Design review of a minibinder against an Enterococcus DUF7448 protein

The target was a DUF7448 domain-containing protein from Enterococcus, and the sequence used may be a single domain of it. The binder was a 64-residue miniprotein with two helices.

Target sequence: MWKDYVSLKELKKDLIFKKIVEWSESELILEDGTKLEVVCSEYDCCAYAGGEFKNVKLDAVITDIKIFDKGKRGYNGDGHTSYAEVVVYHNRNEIAKAKCTANDGNGGYYYSVCALKVKDKLCVVTDA

Starting binder: MTKEEVFQILLEMDEKVEEMLEKVVQYMAENGGDKDKFAMDLWIFLMLMKKDIYRQMRKVLQEQ

The site included an N-terminal stretch containing W2, K3, Y5 and V6, a run of tyrosines from Y109 to Y111, the hydrophobic V113, C123 and V124, and the acidic E42, D44, D104 and D127. The starting binder lay against it mainly through helix 2, from W43 to Q62, while F7 of helix 1 touched the target's W2.

All structures and changes in binding described here were predicted by computation, and none was measured. Each variant was built on the incumbent, the best design up to that point, and compared with it. Changes always refer to binder residues.

M57I, in helix 2, gave a predicted gain. Isoleucine rested against the target's W2 just as methionine had, and the binder's L48 picked up a contact with the target's Y109. A stiffer, branched side chain may have fitted the tryptophan ring better, though the contacts alone did not establish why. M57I was carried forward.

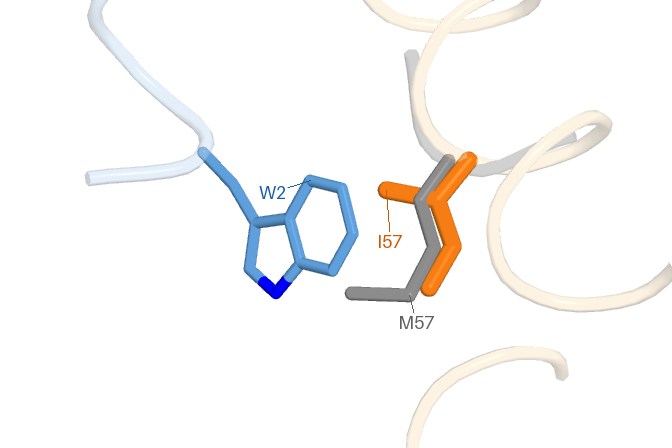
M57I beside the target's W2, with the old side chain in gray, the new one in orange and target residues in blue. Each close-up shows one of several predicted models, with close polar atoms joined by dashes; the text counts only contacts that most of the models share.

K50Y produced a large predicted loss. The lysine, in helix 2, had formed a salt bridge with the target's D44, and with tyrosine there the binder could no longer be placed reliably. Exchanging a flexible cation for a bulky neutral ring probably left that carboxylate without a suitable partner. K50 stayed.

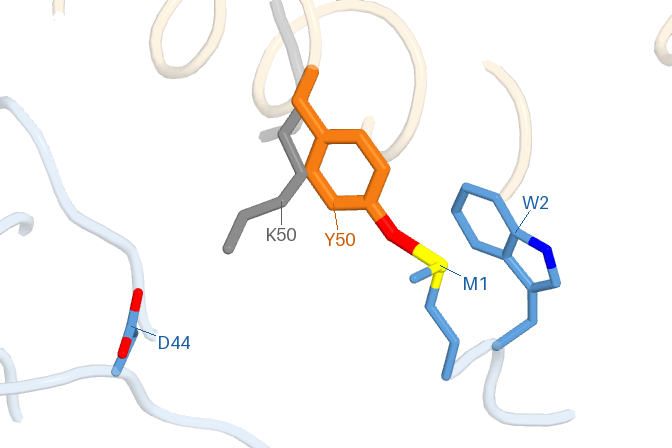
K50Y with the target's M1, W2 and D44.

L61P scored below the incumbent and was dropped. Leucine, near the end of helix 2, had lain against the target's W2 and Y5, whereas proline made no lasting contact. The neighboring Q62 also lost its packing and backbone hydrogen bond with the target's V124, consistent with proline distorting the helix end. A new contact between the binder's L11 and W2 did not compensate.

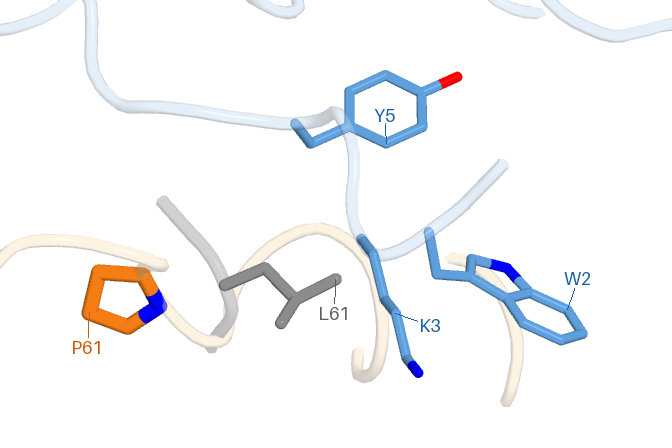
L61P with the target's W2, K3 and Y5.

F7W+R55N fell far below the incumbent and was not kept. F7 had touched the target's W2 and R55 had paired with its D127, but the variant had no dependable bound arrangement. The larger ring may have crowded W2, or the short, neutral asparagine may have failed to satisfy D127. The two effects could not be separated.

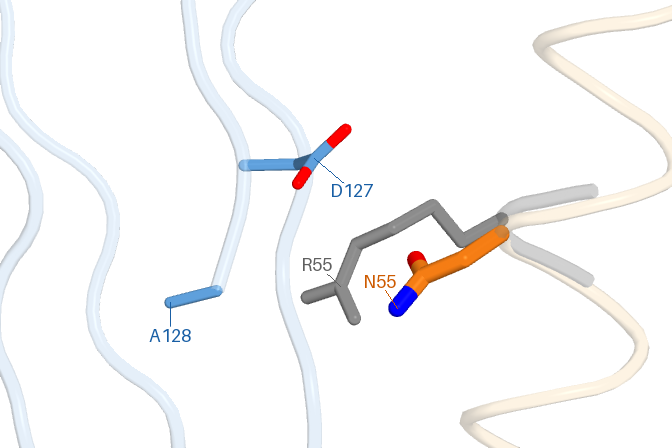
R55N with the target's D127 and A128.

F7Y+Y54R brought a predicted gain. Y7 kept the contact with the target's W2 and also reached K3. In helix 2, R54 retained the old tyrosine's packing against the target's W2 and Y111 and added a hydrogen bond to Y111. Arginine suits such a spot in principle, since it can lie along aromatic rings while donating hydrogen bonds. The binder's E4 formed a salt bridge with K3 and L61 also touched K3, while L48 left Y109. Neither change could be credited alone, and both entered the incumbent.

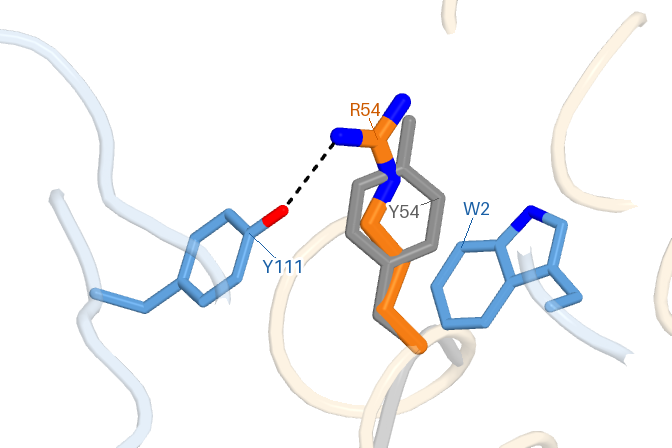
Y54R with the target's W2 and Y111.

With W43F+K50H, the result was a predicted loss. The tryptophan in helix 2 had covered the target's Y109 and Y110, but the smaller phenylalanine reached only Y109. Histidine, shorter than lysine and mostly uncharged, gave up the salt bridge to D44. The binder's E4 and Y7 also lost the target's K3. R54 gained a salt bridge to the target's E42 and L48 returned to Y109, apparently too little to offset the rest. Both changes were discarded.

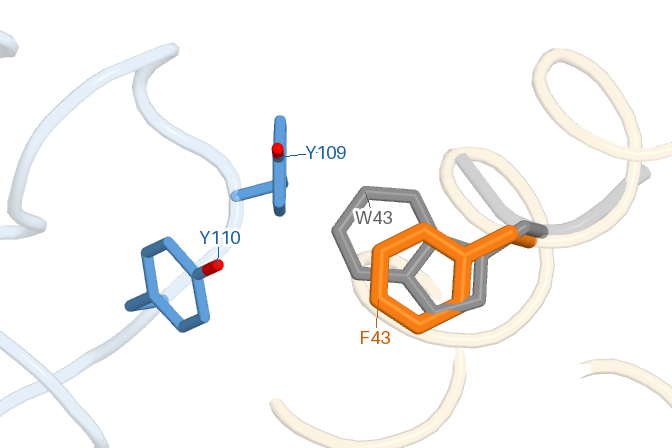
W43F with the target's Y109 and Y110.

Y7I+D34S+Q56F scored about level with the incumbent, which stayed in place. Positions 34, in the loop, and 56, in helix 2, had no persistent target contact before or after. Isoleucine gave up the tyrosine's contacts with the target's W2 and K3, the E4 salt bridge disappeared, and R58 and L61 came off W2. That so much could go without a predicted cost suggested these contacts were dispensable, unless the other changes compensated.

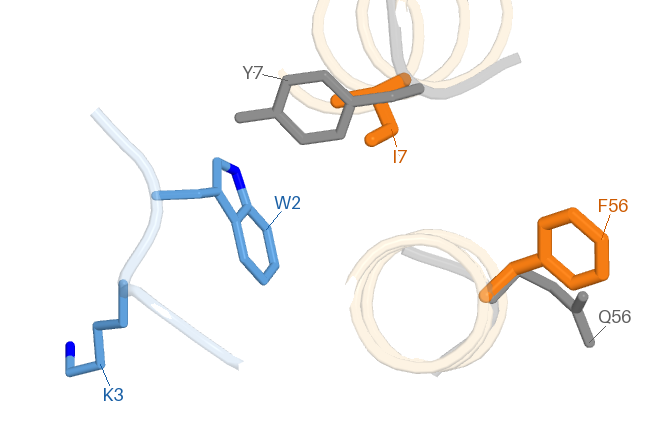
Y7I and Q56F with the target's W2 and K3.

A predicted loss followed E4K+L61Y+Q62S, so it was set aside. Reversing the charge at position 4 removed the salt bridge to the target's K3. Y61 lay against the target's D4 and Y5, losing W2 and K3. Serine at 62 still touched Y5 and V6 and made a backbone-to-backbone hydrogen bond with S7, but it lacked glutamine's contacts with C123 and V124, presumably for want of length. Y7 also left K3 and R58 left W2. Any of the three changes could have contributed.

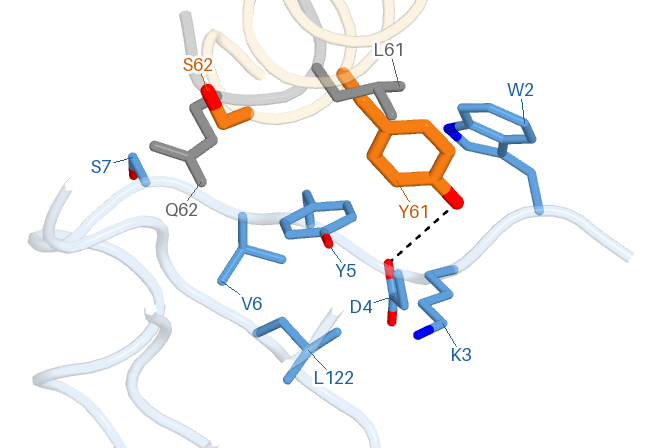
Q62S and L61Y with the target's W2, K3, D4, Y5, V6, S7 and L122.

R54M+R58H scored far below the incumbent, and both arginines were retained. Methionine packed against the target's W2, Y111 and V113 but lost the hydrogen bond to Y111. Histidine preserved R58's packing on W2, Y5, V113 and V124, yet the salt bridges to E42 and D127 gave way to a hydrogen bond with E42. The binder's K50 also lost D44, and L61 lost K3. Since most packing survived, the missing charge pairs were the likeliest cause.

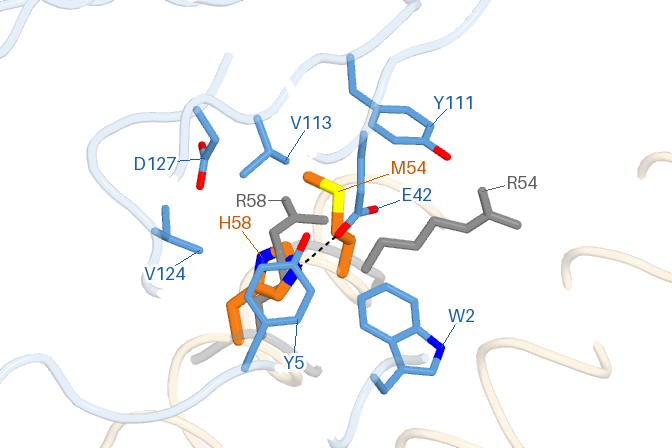
R58H and R54M with the target's W2, Y5, E42, Y111, V113, V124 and D127.

I57Y came out as a predicted loss. The tyrosine touched the target's Y5 as well as W2, and the binder's D14 gained a contact with W2. However, E4 and Y7 lost K3, and R58 lost W2. The larger ring may have shifted the binder against the target's N-terminal stretch, so reaching more residues did not mean a better fit. I57 was kept.

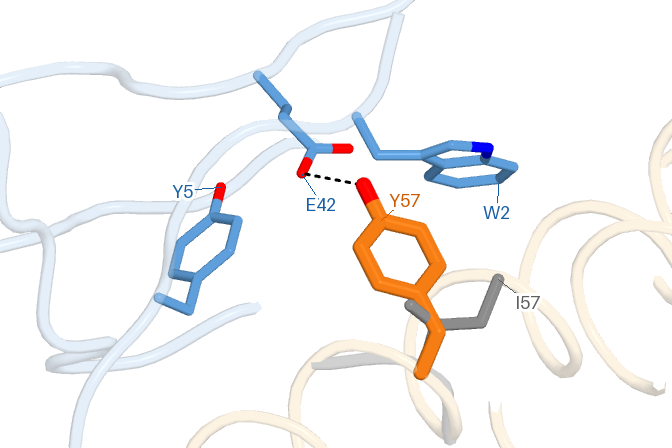
I57Y with the target's W2, Y5 and E42.

I44L+R54M+R58H gave a large predicted loss and was rejected. Leucine at 44 met the target's Y109 as isoleucine had. M54 and H58 behaved as before, packing on the target without the Y111 hydrogen bond or the E42 and D127 salt bridges, and K50 again lost D44. The conservative change at 44 did not rescue that pair, and its own effect remained unclear.

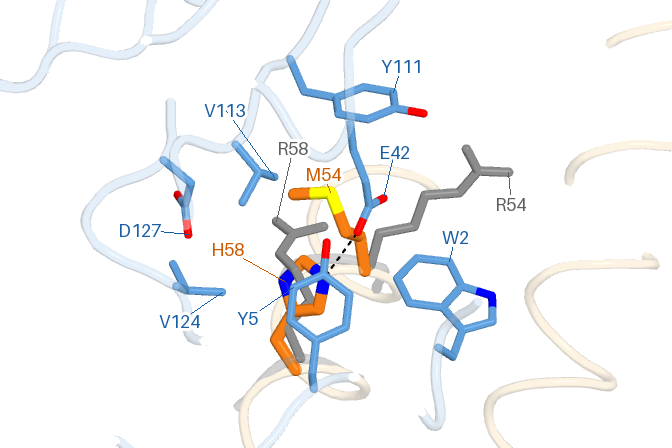
R58H and R54M with the target's W2, Y5, E42, Y111, V113, V124 and D127.

E12G+K50R+Q62M scored above the incumbent. Position 12, in helix 1, had no stable target contact with either residue. R50 maintained the salt bridge to the target's D44. M62 covered the same Y5, V6, C123 and V124 as glutamine, without the hydrogen bond to the V124 backbone, while Y7 and R58 came off W2. Methionine may have suited that largely hydrophobic patch better, or arginine may have engaged D44 more favorably, but no variant isolated either. All three changes were carried forward.

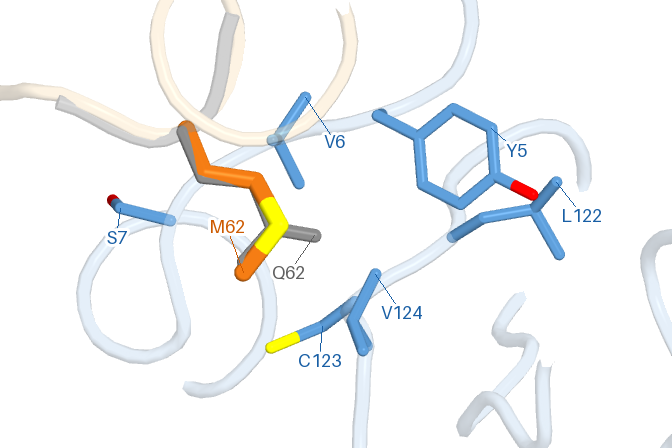
Q62M with the target's Y5, V6, S7, L122, C123 and V124.

V6T+D14H+Q56R made no appreciable predicted difference and was not adopted. The binder's positions 6 and 56 stayed out of regular contact with the target. In helix 1, histidine packed against the target's W2, which D14 had only grazed, but the extra contact came with no evident benefit.

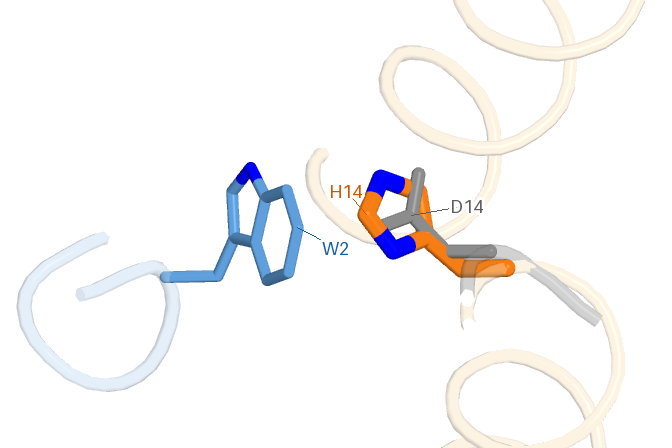
D14H beside the target's W2.

For Y7F+R58K, the outcome was a predicted loss, and the incumbent stood. F7 touched the target's W2 in place of K3. Lysine at 58 kept the packing on Y5, E42, V113 and V124, added W2, and held the salt bridge to E42, but lost the one to D127. Arginine's broad guanidinium group can span two carboxylates more readily than lysine's amine. That was the more plausible explanation, since an earlier variant had lost position 7's contacts without a predicted cost.

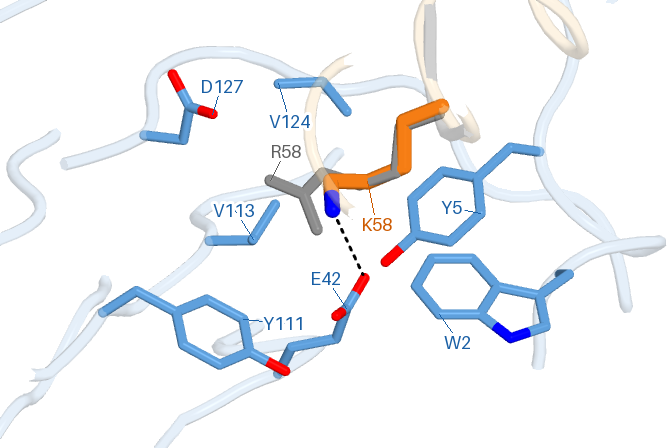
R58K with the target's W2, Y5, E42, Y111, V113, V124 and D127.

R58E+Q64R landed far below the incumbent and was discarded. No reliable complex emerged. The terminal Q64 had only brushed the target's S7 and K9, whereas R58 had bridged E42 and D127. Glutamate between those acids would be expected to repel both, making it the likelier cause, although arginine near K9 could also have been unfavorable.

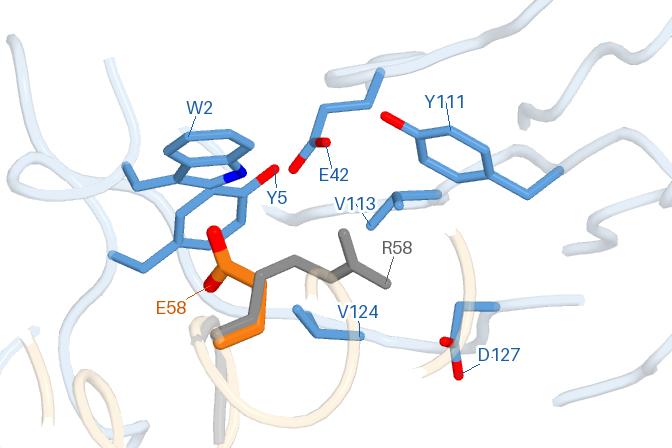
R58E, laid onto the earlier design's pose, with the target's W2, Y5, E42, Y111, V113, V124 and D127.

Y7F+R54H+L61G led to a large predicted loss and was not kept. This time F7 had no consistent target contact. H54 retained the hydrogen bond to the target's Y111 but lost the packing on W2 and Y111. Glycine at 61 gave up W2 and K3, only skimmed Y5, V6 and S7, and may have loosened the helix end. Stripping packing from around W2 probably mattered, and the hydrogen bond did not make up for it.

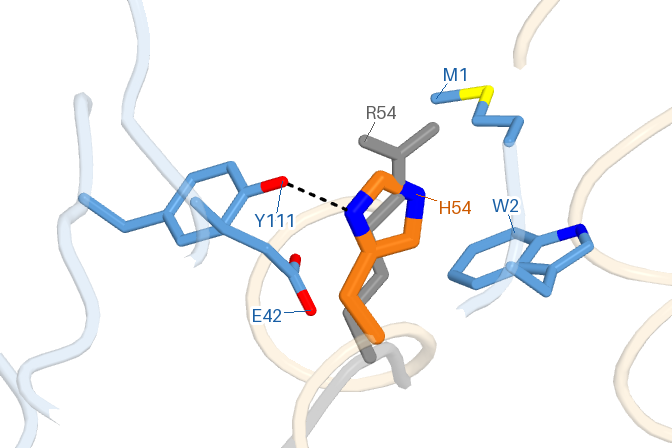
R54H with the target's M1, W2, E42 and Y111.

The best design overall was the variant that introduced E12G+K50R+Q62M. It carried F7Y+E12G+K50R+Y54R+M57I+Q62M relative to the start, scored far above the starting binder, and had a confidently predicted interface.

Final binder: MTKEEVYQILLGMDEKVEEMLEKVVQYMAENGGDKDKFAMDLWIFLMLMRKDIRRQIRKVLMEQ

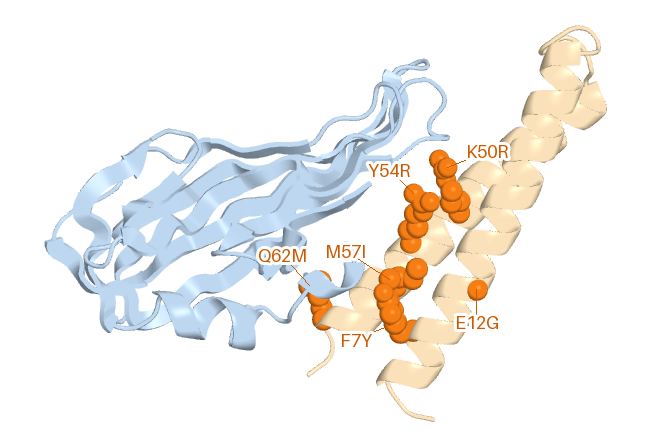
The final complex, with the target in pale blue, the binder in pale orange and side chains that differ from the start as orange spheres.

The predictions favored a binder whose helix 2 presented long, positively charged side chains to the target's acids. Arginine was preferred at 58, reaching both E42 and D127, and lysine or arginine at 50, facing D44. R55 paired with D127, while K51 paired with D104 and hydrogen-bonded to the backbone of G108 and Y110, though K51 was never varied and R55 never alone.

Around those charges, the favored design covered the target's aromatic and hydrophobic surface. The binder's W43, I44 and M47 lay over Y109 and Y110, R54 packed on W2 and Y111, the aliphatic I57 and L61 met W2, and M62 reached Y5, V6, C123 and V124. Helix 1 contacts appeared secondary. The predictions argued against tyrosine at 50 or 57 and proline at 61. Less directly, because they came with other changes, they also disfavored histidine at 50, anything tried in place of arginine at 58, and side chains too small to maintain the packing at 43, 54, 61 and 62.